The target is acyl carrier protein from Thermomonas.

Target sequence: MQTTDIFEALSALVVERYGTPATPLEPGTRQSDLAIDSILMLDLLMDIEDRFGFRFRSMELPRDPALSDLVALIESSLAAARPGH

Starting minibinder: SRRRRRLTERELDRFIDEVGEVLAKIKRKEGKDPEELVERAKAVLRRMARRGRFSVEDAEEALDFLERQAGGDALIEDVIYELKPRLFFALQ

A model of the two together, with the target as the first chain:
Amino acid sequence: MQTTDIFEALSALVVERYGTPATPLEPGTRQSDLAIDSILMLDLLMDIEDRFGFRFRSMELPRDPALSDLVALIESSLAAARPGH
Amino acid sequence: SRRRRRLTERELDRFIDEVGEVLAKIKRKEGKDPEELVERAKAVLRRMARRGRFSVEDAEEALDFLERQAGGDALIEDVIYELKPRLFFALQ
Repeated sequence: MQTTDIFEALSALVVERYGTPATPLEPGTRQSDLAIDSILMLDLLMDIEDRFGFRFRSMELPRDPALSDLVALIESSLAAARPGH
Repeated sequence: SRRRRRLTERELDRFIDEVGEVLAKIKRKEGKDPEELVERAKAVLRRMARRGRFSVEDAEEALDFLERQAGGDALIEDVIYELKPRLFFALQ
């Protein structure tokens, strides 16, 4: 699954759960831009787990993360779920 | 390495209630109705517990996450400051 596919799926999930934002979602759109508090962010992370079919091993995100930070976390989590060589 | 210790149902209920009580205290100091925030926080924590057995380490990670995200919200930081020692003692 490519980075742009992950971003598109994540954006669709955000719209499904929180409604269409006044401005288009971009990789640089931040948690504060979406008015998502820390508790809602935990709920969103669980929605992401359900949508992408994995469980986060760590919830390591910077303060006020951007959607690109979430995409990176999803990418690393999916990579960790694959068998090693 | 050591196995992760799970919270018993009683410990989990107490933790969730304590989070709710501290959040309510903070919102009332702001002069705001705490009901929506408290109910949502409890629901999220219960959802976390239902998705897997809720360990002390899972609770610590959730509190650490909230602390990192709450940098500009001193009231959430106060909740975390009160709850972390209680989780640490539960590991004993």

All structures and binding outcomes here are predicted by computation rather than measured.

Trial 1 makes the binder substitutions Ala41→Ser/Leu66→Met. Ala41 rests against target Ile39, and Leu66 against target Ser38, Ile39 and Leu42. The pair is expected to make little difference, so the starting design stays. Ser41 keeps the Ile39 contact, probably because it is nearly as small as alanine, while Met66 only grazes the leucine's former partners.

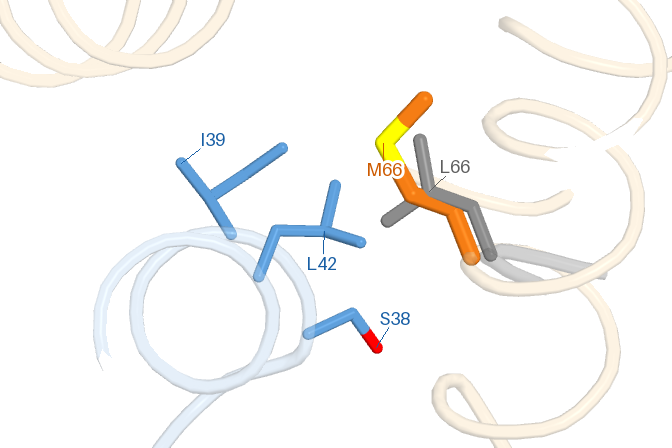
Leu66→Met beside target Ser38, Ile39 and Leu42, with the old side chain in gray, the new one in orange and the target's residues in blue. These views use one predicted model apiece and draw its polar contacts as dashes; the discussion ignores those that don't recur across predictions.

Trial 2 changes neighbors on helix 3, Phe65→Met/Leu66→Asn. Phe65 lies against target Met41, Leu42, Leu45, Met59 and Leu61, next to the patch that Leu66 covers. Predicted binding is about the same, and neither substitution is kept. Both new side chains lack lasting target contacts, the binder shifts, and its residues 51, 68 and 69 lose hydrogen bonds to the target backbone. Binder Met48 does pick up target Leu42, but the contacts don't explain why so much loss is tolerated.

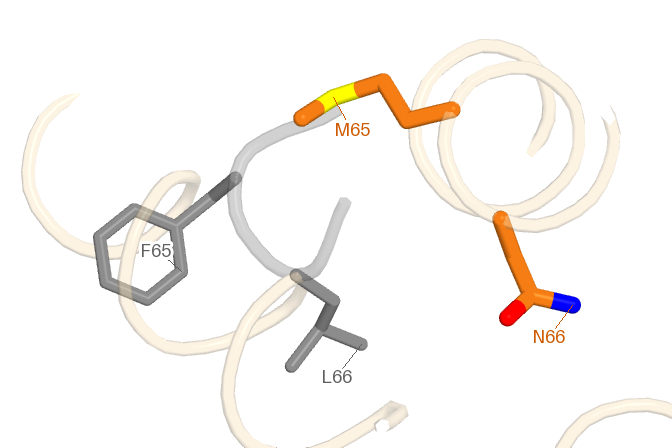
Phe65→Met/Leu66→Asn, with the old binder overlaid on the new pose.

Trial 3 is Arg51→Ser/Leu66→Ile. Arg51, on helix 2, forms salt bridges with target Glu49 and Asp50 and meets target Met46 through packing and a backbone hydrogen bond. This combination is expected to hurt. Ser51 loses those interactions, whereas Ile66 still touches target Ile39 and Leu42. Removing a long, positive side chain from an acidic patch is the likelier cause, although the two changes aren't separated.

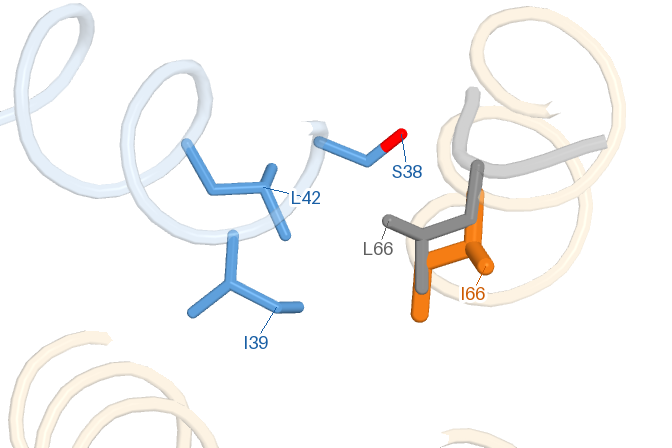
Leu66→Ile with target Ser38, Ile39 and Leu42.

Trial 4 combines Arg40→Ser/Val44→Leu/Glu61→Gln. On helix 2, Arg40 pairs with target Asp37 and leans on target Leu40, while Val44 sits against target Ile39 and Asp43. Glu61, on helix 3, only brushes target Arg57. The set is expected to hurt badly. No reliable binding pose emerges, so any reason is tentative: serine cannot replace the salt bridge, and leucine may crowd a spot sized for valine.

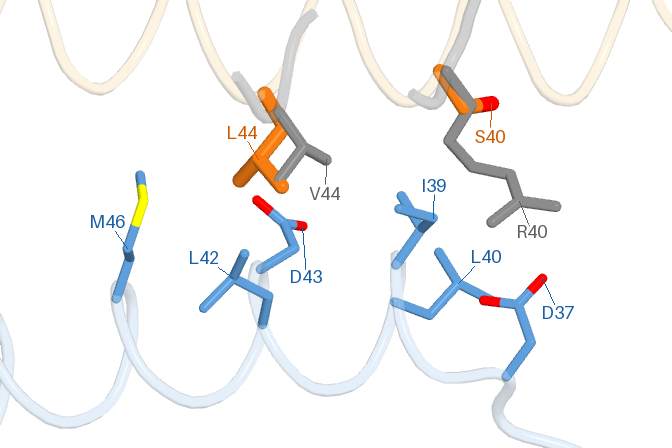
Arg40→Ser/Val44→Leu among target Asp37, Ile39, Leu40, Leu42, Asp43 and Met46.

In trial 5 the substitutions are Arg51→Pro/Leu66→Ile/Arg68→Gln. Besides Arg51's salt bridges and Leu66's packing, this involves Arg68 on helix 3, which makes backbone hydrogen bonds with target Met59 and Arg63. Together they are expected to hurt severely, and the binder can no longer be placed with confidence. Proline removes the charge at 51 and may also distort helix 2, since it has no backbone NH to donate.

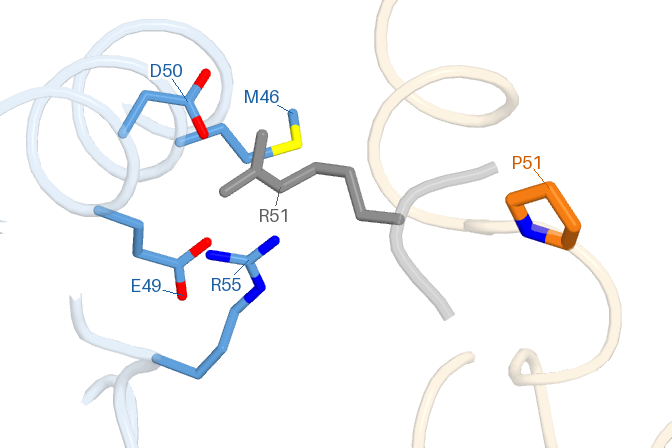
Arg51→Pro overlaid on the earlier design's pose, near target Met46, Glu49, Asp50 and Arg55.

Trial 6 tries Arg47→His/Ala70→Phe. Arg47 reaches from helix 2 to form salt bridges with target Asp43, Asp47 and Asp50, and also lies along target Met46. Ala70, in a loop, just skims target Ser38. This is expected to hurt a great deal, and the prediction settles on no dependable pose. Histidine is shorter and mostly neutral, so it plausibly fails to serve the aspartate cluster, though the added bulk at 70 could contribute.

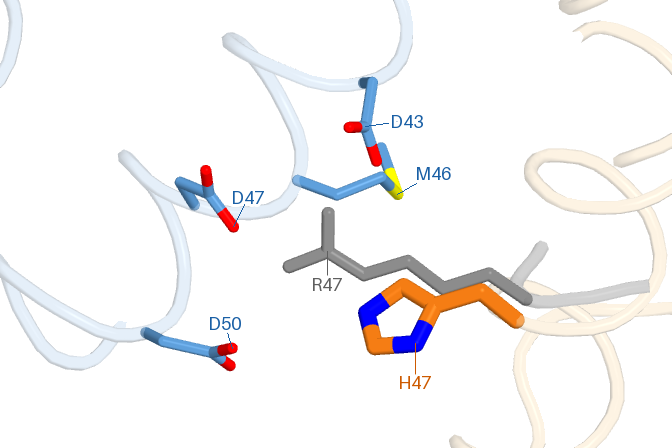
Arg47→His facing target Asp43, Met46, Asp47 and Asp50.

Trial 7 is Ala41→Glu/Gln69→Ala. Ala41 touches target Ile39, while Gln69, on helix 3, touches target Ser38 and hydrogen-bonds to the backbone of target Pro62. The pair is expected to hurt. Glu41 still reaches Ile39 but brings a negative charge close to target Asp37, and Ala69 has no steady partner. The binder shifts, and its Arg40 loses the bridge to Asp37. Charge repulsion and the missing hydrogen bond are both reasonable suspects.

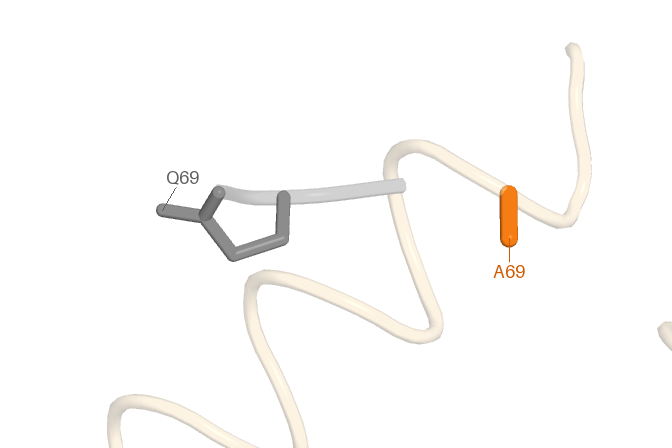
Gln69→Ala, with the old binder superimposed on the new pose.

Trial 8 makes Met48→Tyr/Arg51→Lys on helix 2. Both old residues contact target Met46, and Arg51 bridges to target Glu49 and Asp50 while sitting near the like charge of target Arg55. The change is expected to help, and this becomes the best design so far. Tyr48 spreads over target Leu42, Met46 and Met59, and binder Val44 gains Leu42 too. Lys51 keeps the salt bridges without the close approach to Arg55. Broader hydrophobic coverage and less repulsion could each account for the gain.

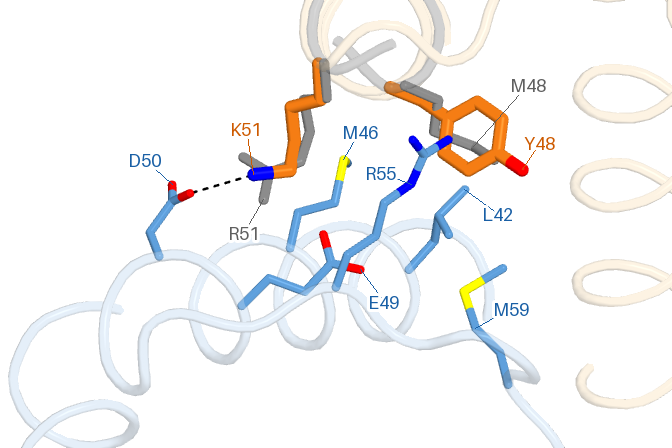
Met48→Tyr/Arg51→Lys with target Leu42, Met46, Glu49, Asp50, Arg55 and Met59.

Trial 9 adds Glu61→Asn/Gln69→Asn/Leu91→Met to that design. At this point Glu61 touches target Met59, Gln69 meets target Ser38 and the backbone of target Leu61, and Leu91 on helix 4 has no regular target contact. These are expected to help, and all three are carried forward. Asn69 makes a backbone hydrogen bond with target Gln31, Asn61 and Met91 make no lasting contact, and binder Arg68 loses its bond to the Met59 backbone. The shorter amide at 69 may fit this edge better, but its effect isn't isolated.

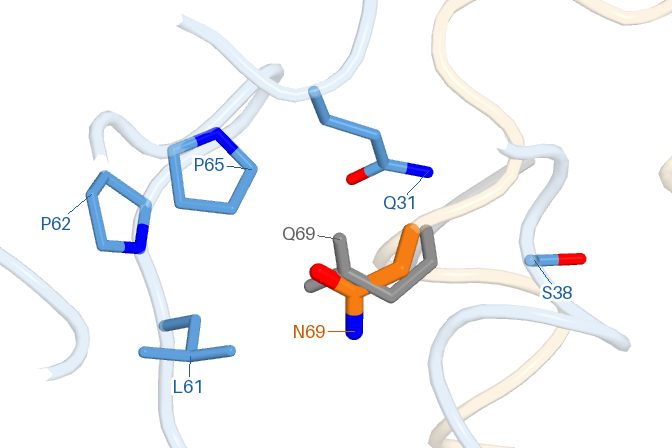
Gln69→Asn near target Gln31, Ser38, Leu61, Pro62 and Pro65.

Trial 10, Gly20→Ala/Ile80→Phe, alters positions on helices 1 and 4 that have no steady hold on the target. It is expected to help, so both substitutions join the best design so far. Neither new residue engages the target, yet binder Leu23 now touches target Ile39 and binder Asn69 gains a hydrogen bond to target Gln31. The effect is presumably indirect: alanine favors a helix more than glycine does, and phenylalanine may adjust the binder's own packing.

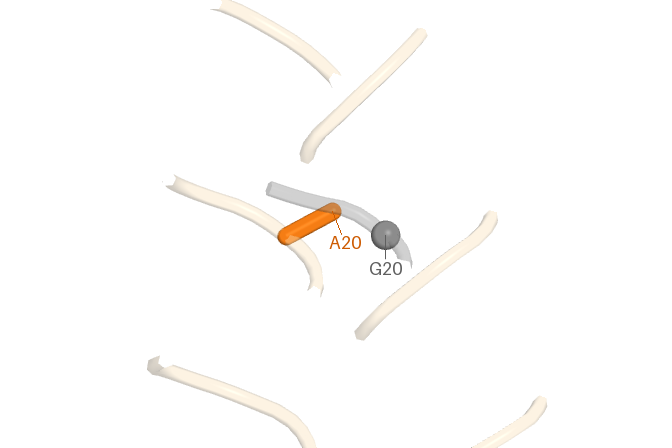
Gly20→Ala on the binder.

Trial 11 is Ala62→Ile/Asn69→Gln on helix 3. Ala62 has no regular partner, while Asn69 bonds to target Gln31 and nestles against target Ser38 and Met41. The pair is expected to hurt substantially. Ile62 reaches target Leu42 and Met46, and Gln69 keeps Gln31 and Ser38 but not Met41. Despite some new contacts elsewhere, binder Tyr48 loses Leu42 and binder Arg47 loses its bridge to target Asp50. Isoleucine may be competing for space that the tyrosine already uses well.

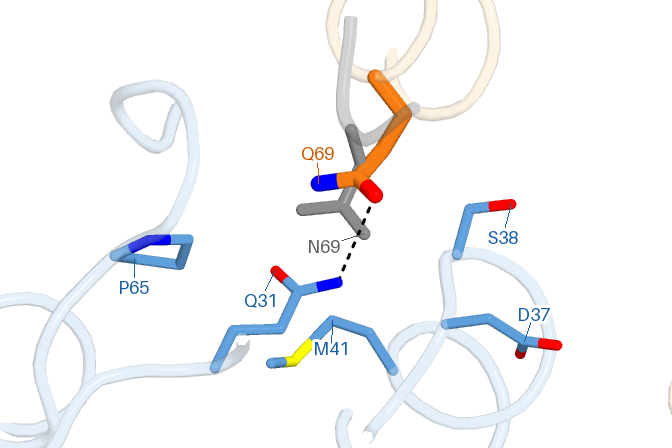
Asn69→Gln with target Gln31, Asp37, Ser38, Met41 and Pro65.

Trial 12 tests Arg53→Trp/Asp58→Tyr. Arg53, in the loop after helix 2, pairs with target Glu49, lies against target Arg55 and hydrogen-bonds to the backbone of target Phe56. Asp58, on helix 3, makes no stable target contact. These substitutions are expected to hurt badly. Neither aromatic ring finds a partner, and binder Asn69 loses its hydrogen bond to target Gln31. Giving up the arginine's polar interactions is the simplest reading.

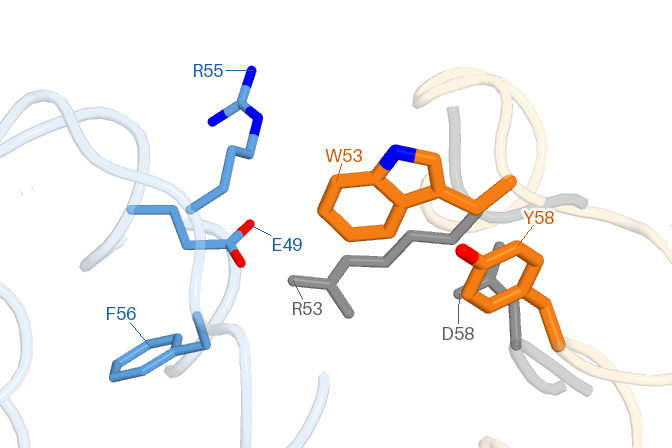
Arg53→Trp/Asp58→Tyr near target Glu49, Arg55 and Phe56.

Trial 13, Leu23→Lys/Ala41→Phe, replaces residues that meet target Ile39 from helices 1 and 2. It is expected to hurt by a wide margin. Lys23 lets go of Ile39 and Phe41 hardly reaches it, while binder Val44 loses its packing against target Asp43 and binder Arg47 its bond to that residue's backbone. A charged side chain is a poor partner for isoleucine, and the ring is probably too large to let helix 2 sit as before.

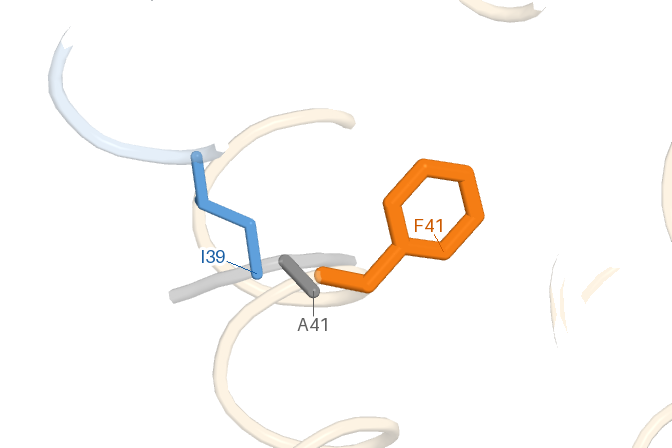
Ala41→Phe next to target Ile39.

Trial 14 combines Arg53→Pro/Leu66→Tyr/Glu77→Gln. Arg53 holds target Glu49 and the Phe56 backbone, Leu66 covers target Ser38 and Ile39, and Glu77 on helix 4 pairs with target Arg63. The trio is expected to hurt greatly. Pro53 has no lasting contact, Tyr66 lies against target Leu42 instead, and Gln77 merely grazes Arg63. The lost salt bridges probably matter, as may binder Leu23 slipping off Ile39.

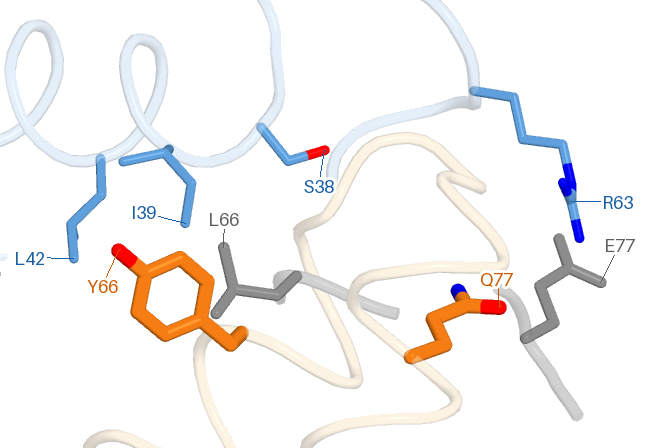
Leu66→Tyr/Glu77→Gln with target Ser38, Ile39, Leu42 and Arg63.

Trial 15 makes Lys51→Leu/Leu66→Tyr. Lys51 lies on target Met46 and bridges to target Glu49 and Asp50, and Leu66 sits on target Ser38 and Ile39. This is expected to hurt severely, with no trustworthy pose to inspect. Leucine cannot pair with the acids, which fits the other uncharged replacements at 51, but tyrosine at 66 may share the blame.

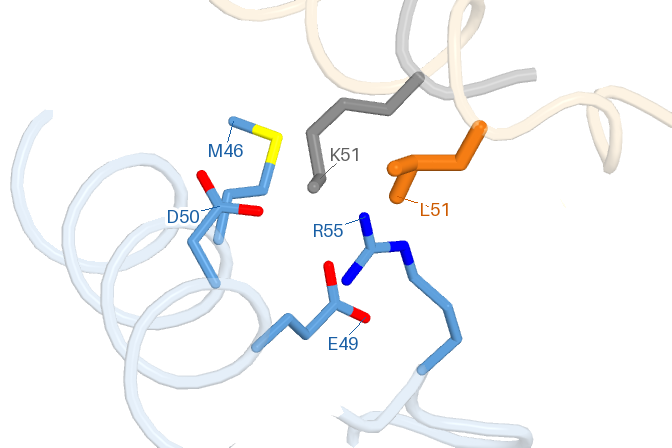
Lys51→Leu beside target Met46, Glu49, Asp50 and Arg55.

Trial 16 is Leu66→Met/Asn69→Arg. Both old residues touch target Ser38, with Leu66 also on target Ile39 and Asn69 on target Gln31 and Met41. The pair is expected to hurt. Met66 preserves the leucine's contacts, whereas Arg69 trades Gln31 and Met41 for packing and a backbone hydrogen bond at target Leu61. Since methionine was tolerated in trial 1, the long arginine is the more likely problem.

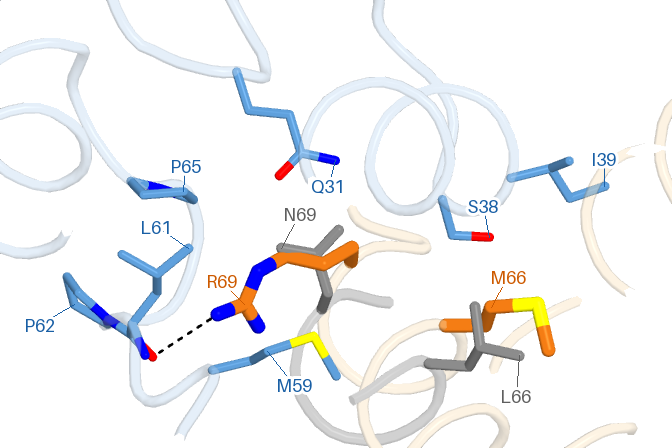
Leu66→Met/Asn69→Arg among target residues including Gln31, Ser38, Ile39 and Leu61.

Trial 17 tries Ala41→Tyr/Arg53→Tyr/Phe65→Ala. Ala41 touches target Ile39, Arg53 engages target Glu49, Arg55 and Phe56, and Phe65 covers target Met41, Leu42, Leu45 and Met59. The set is expected to hurt badly. In a shifted pose, Tyr41 hydrogen-bonds to target Asp37, which loses its bridge to binder Arg40. Tyr53 bonds only to Arg55, and Ala65 has no steady contact. The new hydrogen bonds apparently don't repay these losses, though trial 2 cautions against blaming the missing phenylalanine alone.

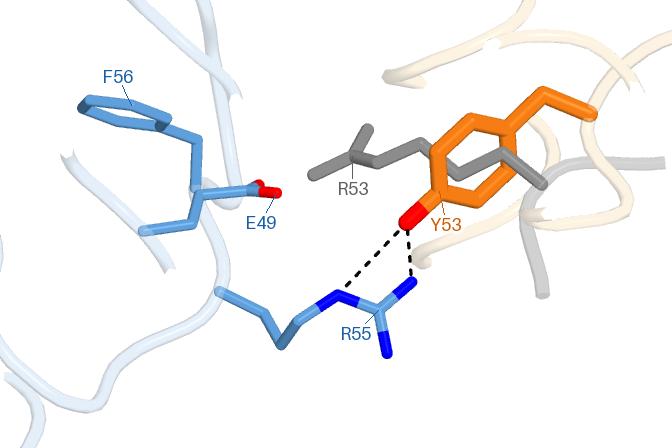
Arg53→Tyr with target Glu49, Arg55 and Phe56.

The best design overall comes from trial 10 and carries Gly20→Ala/Met48→Tyr/Arg51→Lys/Glu61→Asn/Gln69→Asn/Ile80→Phe/Leu91→Met. Relative to the start, these substitutions are expected to help a great deal, and the interface is predicted with confidence.

Final sequence: SRRRRRLTERELDRFIDEVAEVLAKIKRKEGKDPEELVERAKAVLRRYARKGRFSVEDAENALDFLERNAGGDALIEDVFYELKPRLFFAMQ

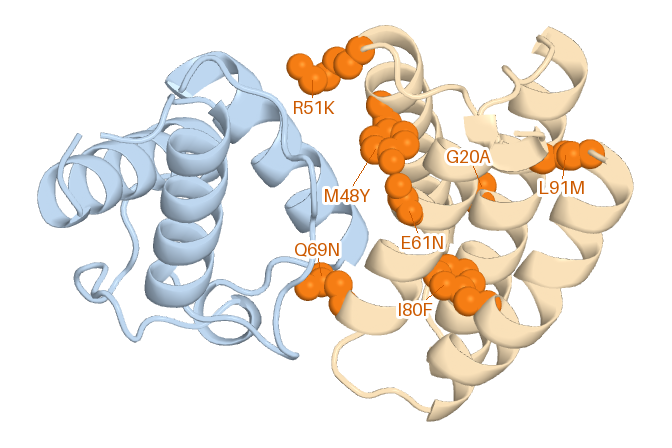
The whole final complex, with the target in pale blue, the binder in pale orange and the side chains that differ from the start as orange spheres.

The predictions favor a binder that covers the target's hydrophobic surface at Ile39, Leu42, Met46 and Met59 and meets the neighboring acids with long, positive side chains. Binder Arg40 serves target Asp37, binder Arg47 serves target Asp43, Asp47 and Asp50, and binder Lys51 and Arg53 converge on target Glu49. Binder Glu77 supplies the opposite charge for target Arg63.

For packing, the favored binder has aromatic rings at 48 and 65, aliphatic residues at 23, 44 and 66, and a small residue at 41. A short amide at 69 suits the edge near target Gln31. Its Ala20 and Phe80 appear to help as a pair without touching the target.

The predictions disfavor designs that remove the binder's positive charges at 40, 47, 51 or 53, put bulk or negative charge at 41, enlarge 62, or place tyrosine at 66 or proline in helix 2. Each of those changes came with others, so treat them as patterns. The most repeated are to keep 51 and 53 positive and 41 small.